Nanobody variants against a HicB family antitoxin

The starting design was a 120-residue nanobody (VHH) modelled against a HicB family antitoxin from a gammaproteobacterial toxin-antitoxin system. Every structure and outcome here was computed, and none was measured.

Target sequence: MINILKVDGYSAVVNYDPDIDMFRGEFTDLNGSADFYATTIDDLKKEAKISLDTFLTVCKERNIEPIKTYSGRFNTRIPSELHKKLVLIATVQGKSINDFVKQAIEKEIIEAEIT

Starting nanobody: QVQLQESGGGLVQAGGSLRLSCAASGRTISTYTVAWFRQTPGKEREFVAAIIPASGTTLYADSVKGRLTISRGNAKNTVSLQMNVLKPDDTAVYYCAAGVSLKSGDFAYWGQGTQVTVSS

The predicted pose of the binder on its target:
């Protein structure tokens, strides 16, 4: 099962790797990669903090923004019948396709975070 | 501004031992994951061993388990690779690397490499 660990406002995804009998974590919001390994919960939090702080130090040395940025643009493919319904319903509601999709995404994310 | 320098490579007969050393200058690497990689001409760079900062936990490639030992020095600004029972297949250029992501292989600092040659 995947778990989320928060360190100084950054999020990491943690998975257990049975082949090496260790937890592996990886930060998800960084402009780059930082991972950490541990066998206990206490060590996992320590390793996560060390990994994050070391990543931030490297970013500072290289003048790199540490937070991953997203343009807000992406492409998707949906079935043509669903696309027709999207266009019709958005028009009826007086919304652009972008606004309709944005609101649908917001709703799904909020519901996932409650669960 | 971390510079890594490998040393301790050379020619050794099969069954022999070598101790490689990776020394950092500029900044301490005690909070970095440090790894050894090796490469033969025409092949991809191969993971050998790594040492994790806080816990000091070590990871090894299957091909070297039981024969190689990675460790940090007392000042924690050197990392060593003790290589025992060397085989001709261990012949390669060995690189030291320091970074924050082992699995991605995206290491911030790399050494220039040291040649290890194992004769039969």

Numbering is sequential along each chain and follows no antibody scheme. The binder's CDR3 lay along a target strand, with V100 pairing its backbone with target D35 and packing against A34, T54 and F55. Along a target helix, binder A54 and S55 hydrogen-bonded to E47, binder T31 and Y32 covered I50, T54 and V58, and binder A108 met V58 and R62. Binder R27 formed a salt bridge with target E61, to which binder Y109 also hydrogen-bonded. Each variant was compared with the reference, meaning the best design up to that point.

A108F was predicted to be beneficial. The binder's alanine had touched target V58 and made a backbone hydrogen bond to R62. Phenylalanine kept these contacts and also packed against R62, probably covering the helix more fully. Neighbouring CDR3 contacts around target S33 and D35 rearranged too. This variant became the reference.

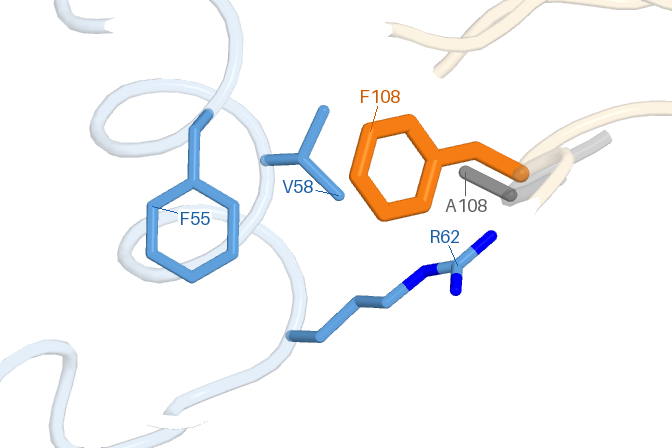
A108F near target F55, V58 and R62, with the old side chain gray, the new one orange and target residues blue. Throughout, dashed lines are the polar contacts of just the one model drawn; the discussion ignores those that don't recur across predictions.

V100Y gave a large predicted loss. No reliable binding arrangement emerged, so there were no new contacts to inspect. The space that valine occupied against target A34, T54 and F55 may have been too tight for a tyrosine ring.

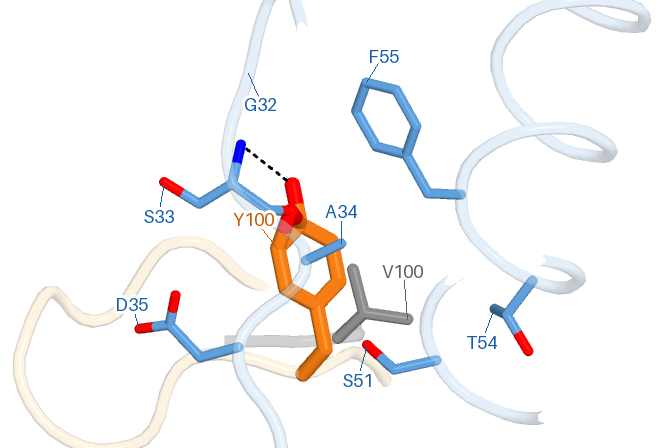
V100Y among target A34, D35, S51, T54 and F55.

With V100L, the modelled interface improved. Leucine retained the packing against target A34, T54 and F55 and reached S51, although the backbone pairing with D35 dropped out of this model. A somewhat longer, flexible aliphatic side chain seemed to fill the site better. The change was carried forward.

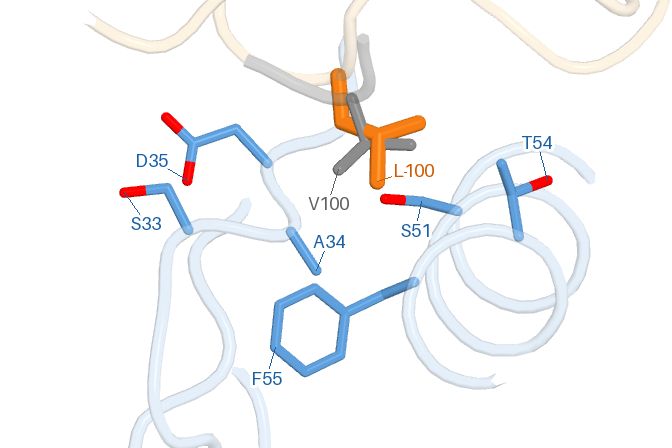
V100L among target A34, D35, S51, T54 and F55.

R27E was predicted to be strongly deleterious. Arginine had formed a salt bridge with target E61, and the glutamate variant could not be placed with confidence. Exchanging that attraction for repulsion between carboxylates was the likely cause.

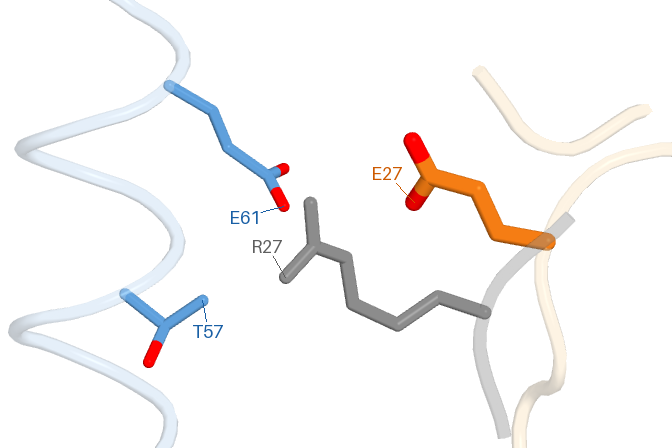
R27E beside target T57 and E61.

For A54S/K103N, the modelled interaction got weaker. Serine preserved alanine's contacts with target E47 but lost the packing against K46. Asparagine removed a positive charge from near target R24, yet found no lasting contact of its own. Any relief of repulsion was apparently insufficient, and the cost could not be assigned to either change.

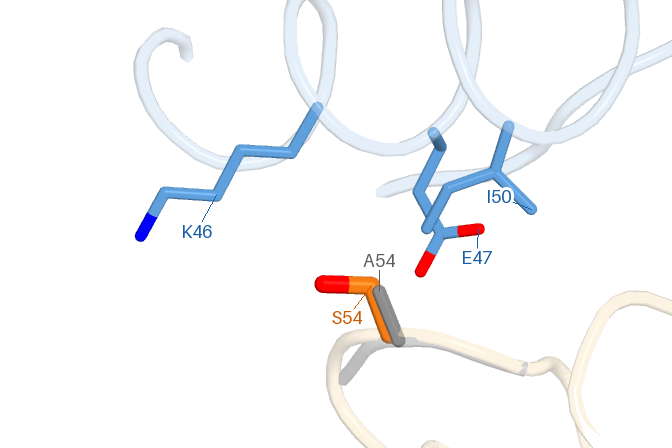
A54S beside target K46, E47 and I50.

F108L made the modelled interface deteriorate sharply. Leucine still touched target V58 but lost the packing and backbone hydrogen bond with R62. CDR3 shifted as well: binder L100 left target S51 and regained its backbone pairing with D35, while binder L102 lost a hydrogen bond to target Y37. Hydrophobicity alone appeared to be no substitute for the ring's reach and flat face.

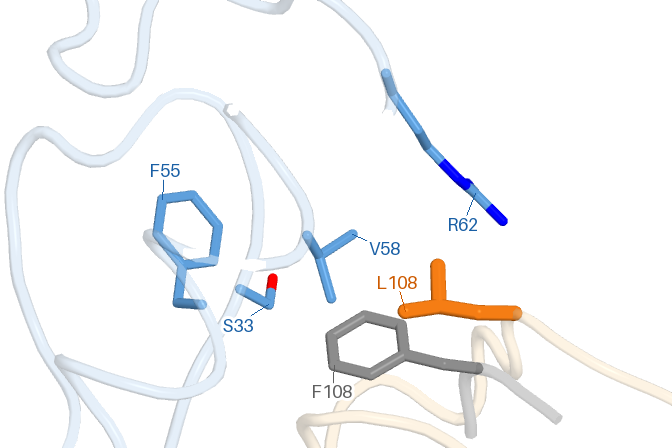
F108L near target S33, F55, V58 and R62.

R27Y/Y109R produced a large predicted loss. Both original binder residues had engaged target E61, by a salt bridge and a hydrogen bond respectively. Swapping their side chains conserved the net charge but left no dependable model of the complex, so this variant alone could not show which change did the damage.

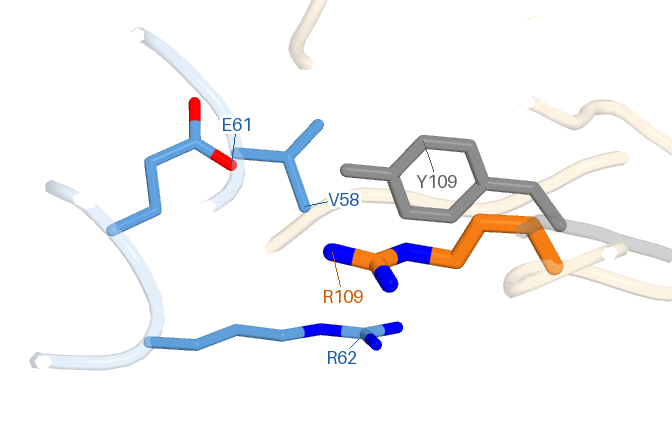
Y109R near target V58, E61 and R62.

With F108V, the modelled interaction got much weaker. Valine lost the packing against target V58 and only grazed R62, and binder L100 again traded its contact with target S51 for backbone pairing with D35. Alanine, leucine and valine had now all fared worse than phenylalanine, suggesting that this site suited a large aromatic side chain.

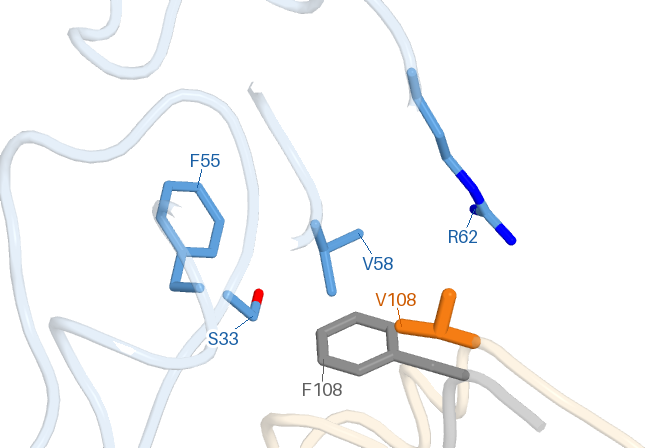
F108V near target S33, F55, V58 and R62.

K103W/D106G was predicted to be deleterious. Tryptophan removed the like charge near target R24 but made only glancing contact with R24 and D35. Glycine gave up aspartate's hydrogen bond to target S33. The poorly packed ring, the missing bond or a looser loop could each have contributed.

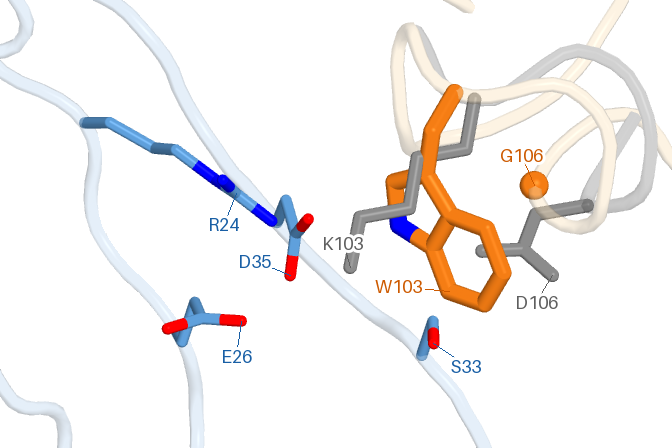
K103W/D106G near target R24, E26, S33 and D35.

I52M/S55T brought a predicted gain. Methionine kept isoleucine's contacts with target Y37 and E47 and extended to F36. Threonine preserved serine's hydrogen bonding to E47 and, with its extra methyl group, packed against target D43, K46 and E47. Nearby, binder A54 reached target I50 and binder T57 reached A38, though some contacts elsewhere were lost, including that of binder L100 with target S51. Fuller CDR2 packing plausibly explained the gain, but neither change was tested alone. Both entered the reference.

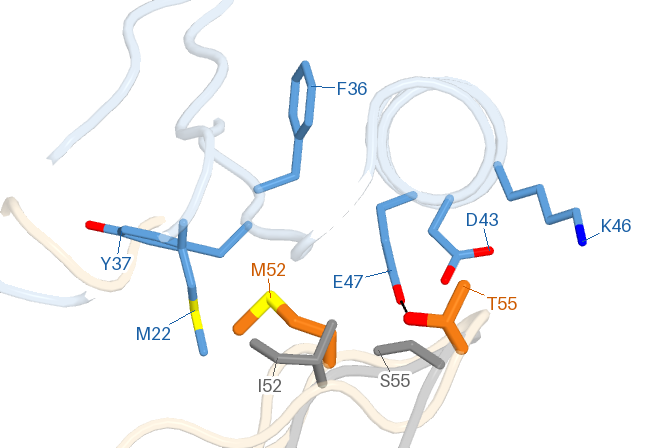
I52M/S55T among target F36, Y37, D43, K46 and E47.

D106L was predicted to be neutral. In the current reference the aspartate had no persistent target contact, and leucine made none either, which fitted a position contributing little to the interface. The change was not retained.

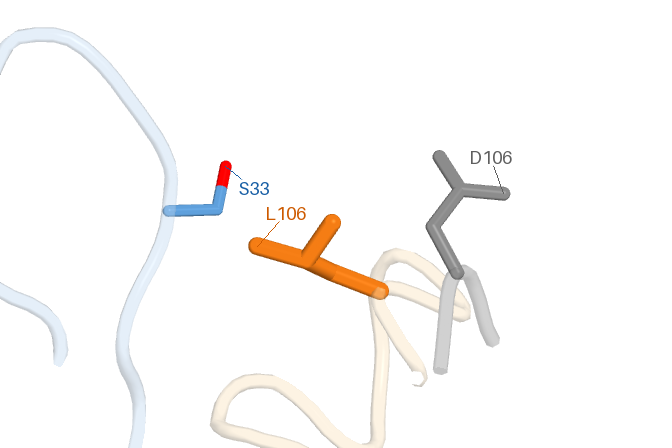
D106L near target S33.

R27Y/D106L left the modelled interaction about as strong as before, and the reference stood. Tyrosine replaced the salt bridge to target E61 with a hydrogen bond, while leucine again found no stable partner. A neutral donor thus seemed sufficient at binder position 27. This cast suspicion on Y109R in the earlier pair, although the reference had changed in between.

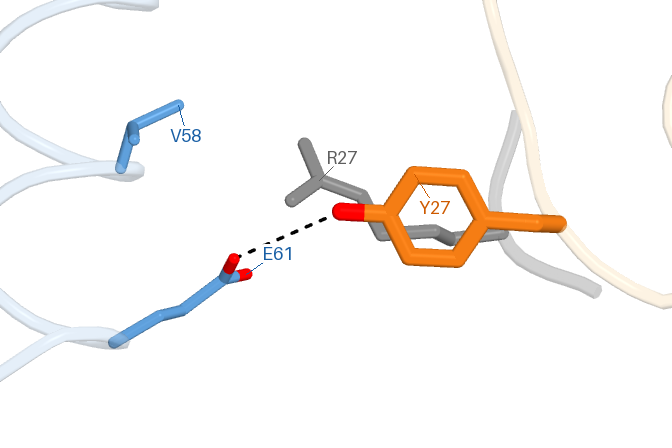
R27Y beside target V58 and E61.

S104G gave neither a predicted gain nor a loss. Serine had no consistent contact with the target, and glycine merely brushed target D35, so little appeared to depend on this side chain. Serine stayed.

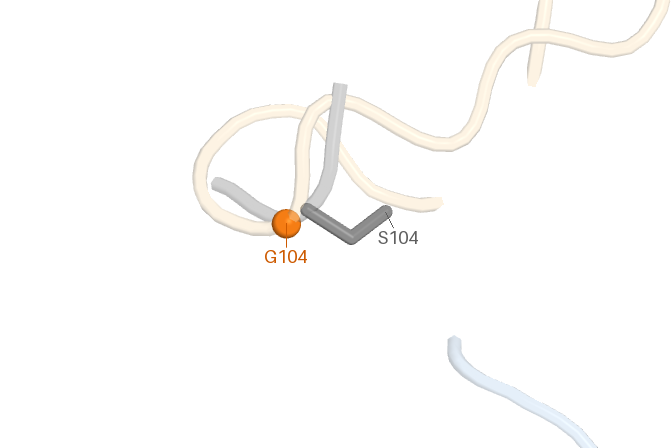
S104G, with no target residue close enough to be drawn.

With Y32F/L59V, the modelled interface deteriorated. Phenylalanine kept tyrosine's contact with target T54 and added V58. Valine stayed against target M22 but touched I20 in place of Y37. Binder M52 also lost target F36, and binder T57 lost A38. Thinner coverage of the strand was a possible cause, though the effects of the two changes were not separated.

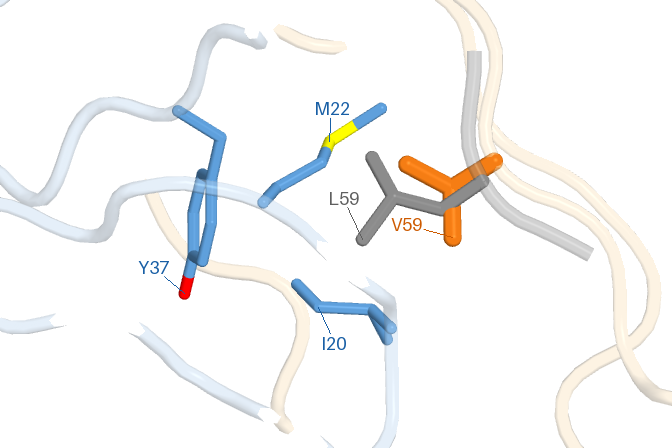
L59V beside target I20, M22 and Y37.

S101R resulted in a predicted loss. Serine had simply rested against target S33, whereas arginine added a hydrogen bond there and a salt bridge with D35. These local contacts did not explain the outcome. Farther away, binder M52, T57 and L59 lost their packing against target F36, A38 and Y37 respectively, suggesting that making room for arginine disturbed the fit along the strand.

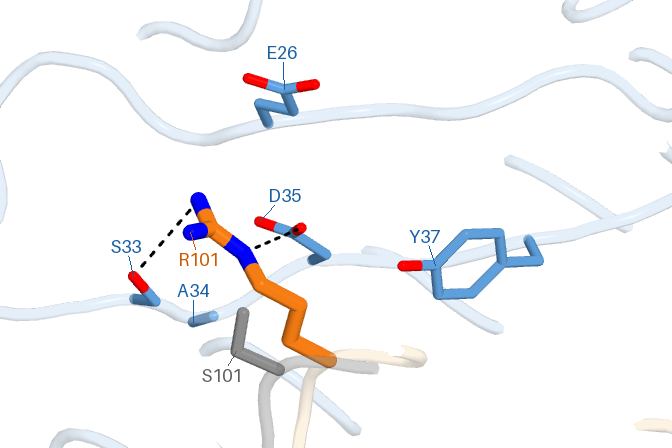
S101R near target E26, S33, A34, D35 and Y37.

Y32S/L100S weakened the modelled interaction. At binder position 32, serine hardly reached target T54, where tyrosine had packed. At position 100, serine kept leucine's contacts and added hydrogen bonds with target S33 and S51. Binder F108 gained contacts, while binder T31 and M52 lost some packing. The smaller side chains probably buried less nonpolar surface, but their individual shares were unknown.

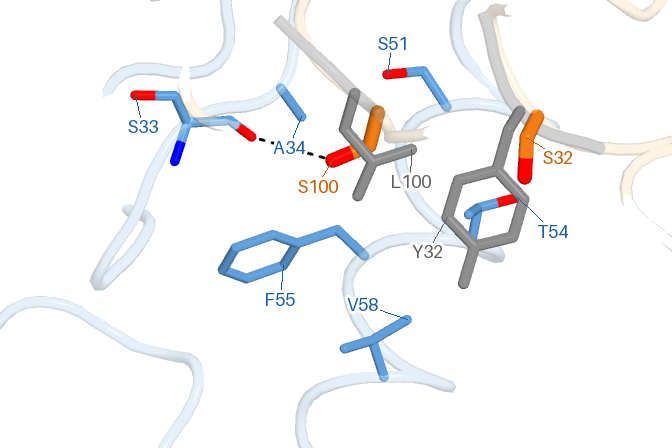
Y32S/L100S among target S33, A34, S51, T54, F55 and V58.

S104G/D106L was predicted to be neutral. Neither original residue had held a lasting target contact. Glycine now skimmed target D35, leucine rested against S33, and binder S101 gained hydrogen bonds to those same residues. The additions brought no clear advantage, and the pair was not adopted.

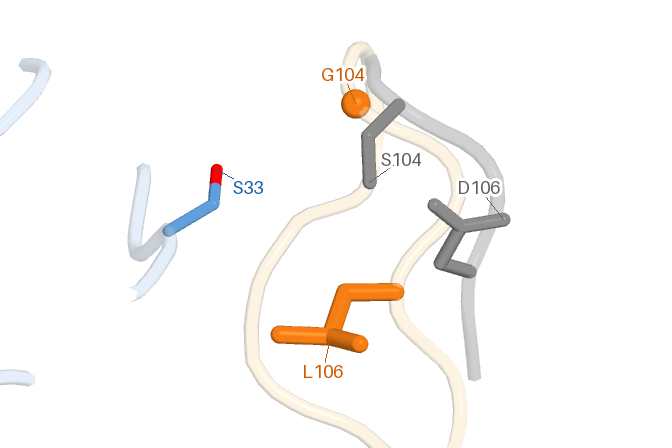
S104G/D106L near target S33.

The best design overall was I52M/S55T/V100L/A108F, a large predicted gain over the start with a confidently modelled interface. In its model, binder L100 again paired its backbone with target D35, and binder F108 packed against V58 without its earlier R62 contacts.

Final nanobody: QVQLQESGGGLVQAGGSLRLSCAASGRTISTYTVAWFRQTPGKEREFVAAIMPATGTTLYADSVKGRLTISRGNAKNTVSLQMNVLKPDDTAVYYCAAGLSLKSGDFFYWGQGTQVTVSS

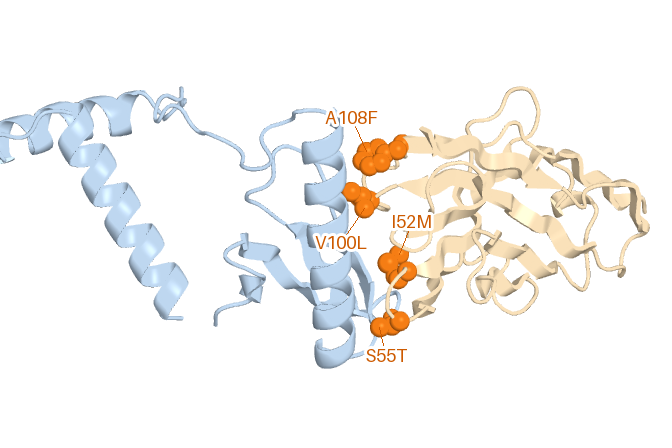
The whole final complex, with the target pale blue, the binder pale orange and side chains that differ from the start as orange spheres.

Taken together, the predictions favored a binder that packed closely against both the target's strand and its helix. In CDR3, they preferred a medium aliphatic side chain, leucine, at position 100 against target A34, T54 and F55, and an aromatic one, phenylalanine, at 108 against V58. In CDR2, they favored methionine at 52 together with threonine at 55, covering target F36 and Y37 while preserving hydrogen bonds to E47. Target E61 was best met by a hydrogen-bond donor, arginine or tyrosine, at binder position 27, with binder Y109 left in place. Binder positions 104 and 106 tolerated glycine and leucine respectively.

The predictions disfavored an acidic residue at binder position 27, tyrosine at 100, arginine at 101 and smaller aliphatic residues at 108. On the weaker evidence of paired changes, they also supported keeping binder Y32, A54, L59 and K103. Extra polar contacts brought no predicted benefit in the variants that gained them while giving up packing along the strand.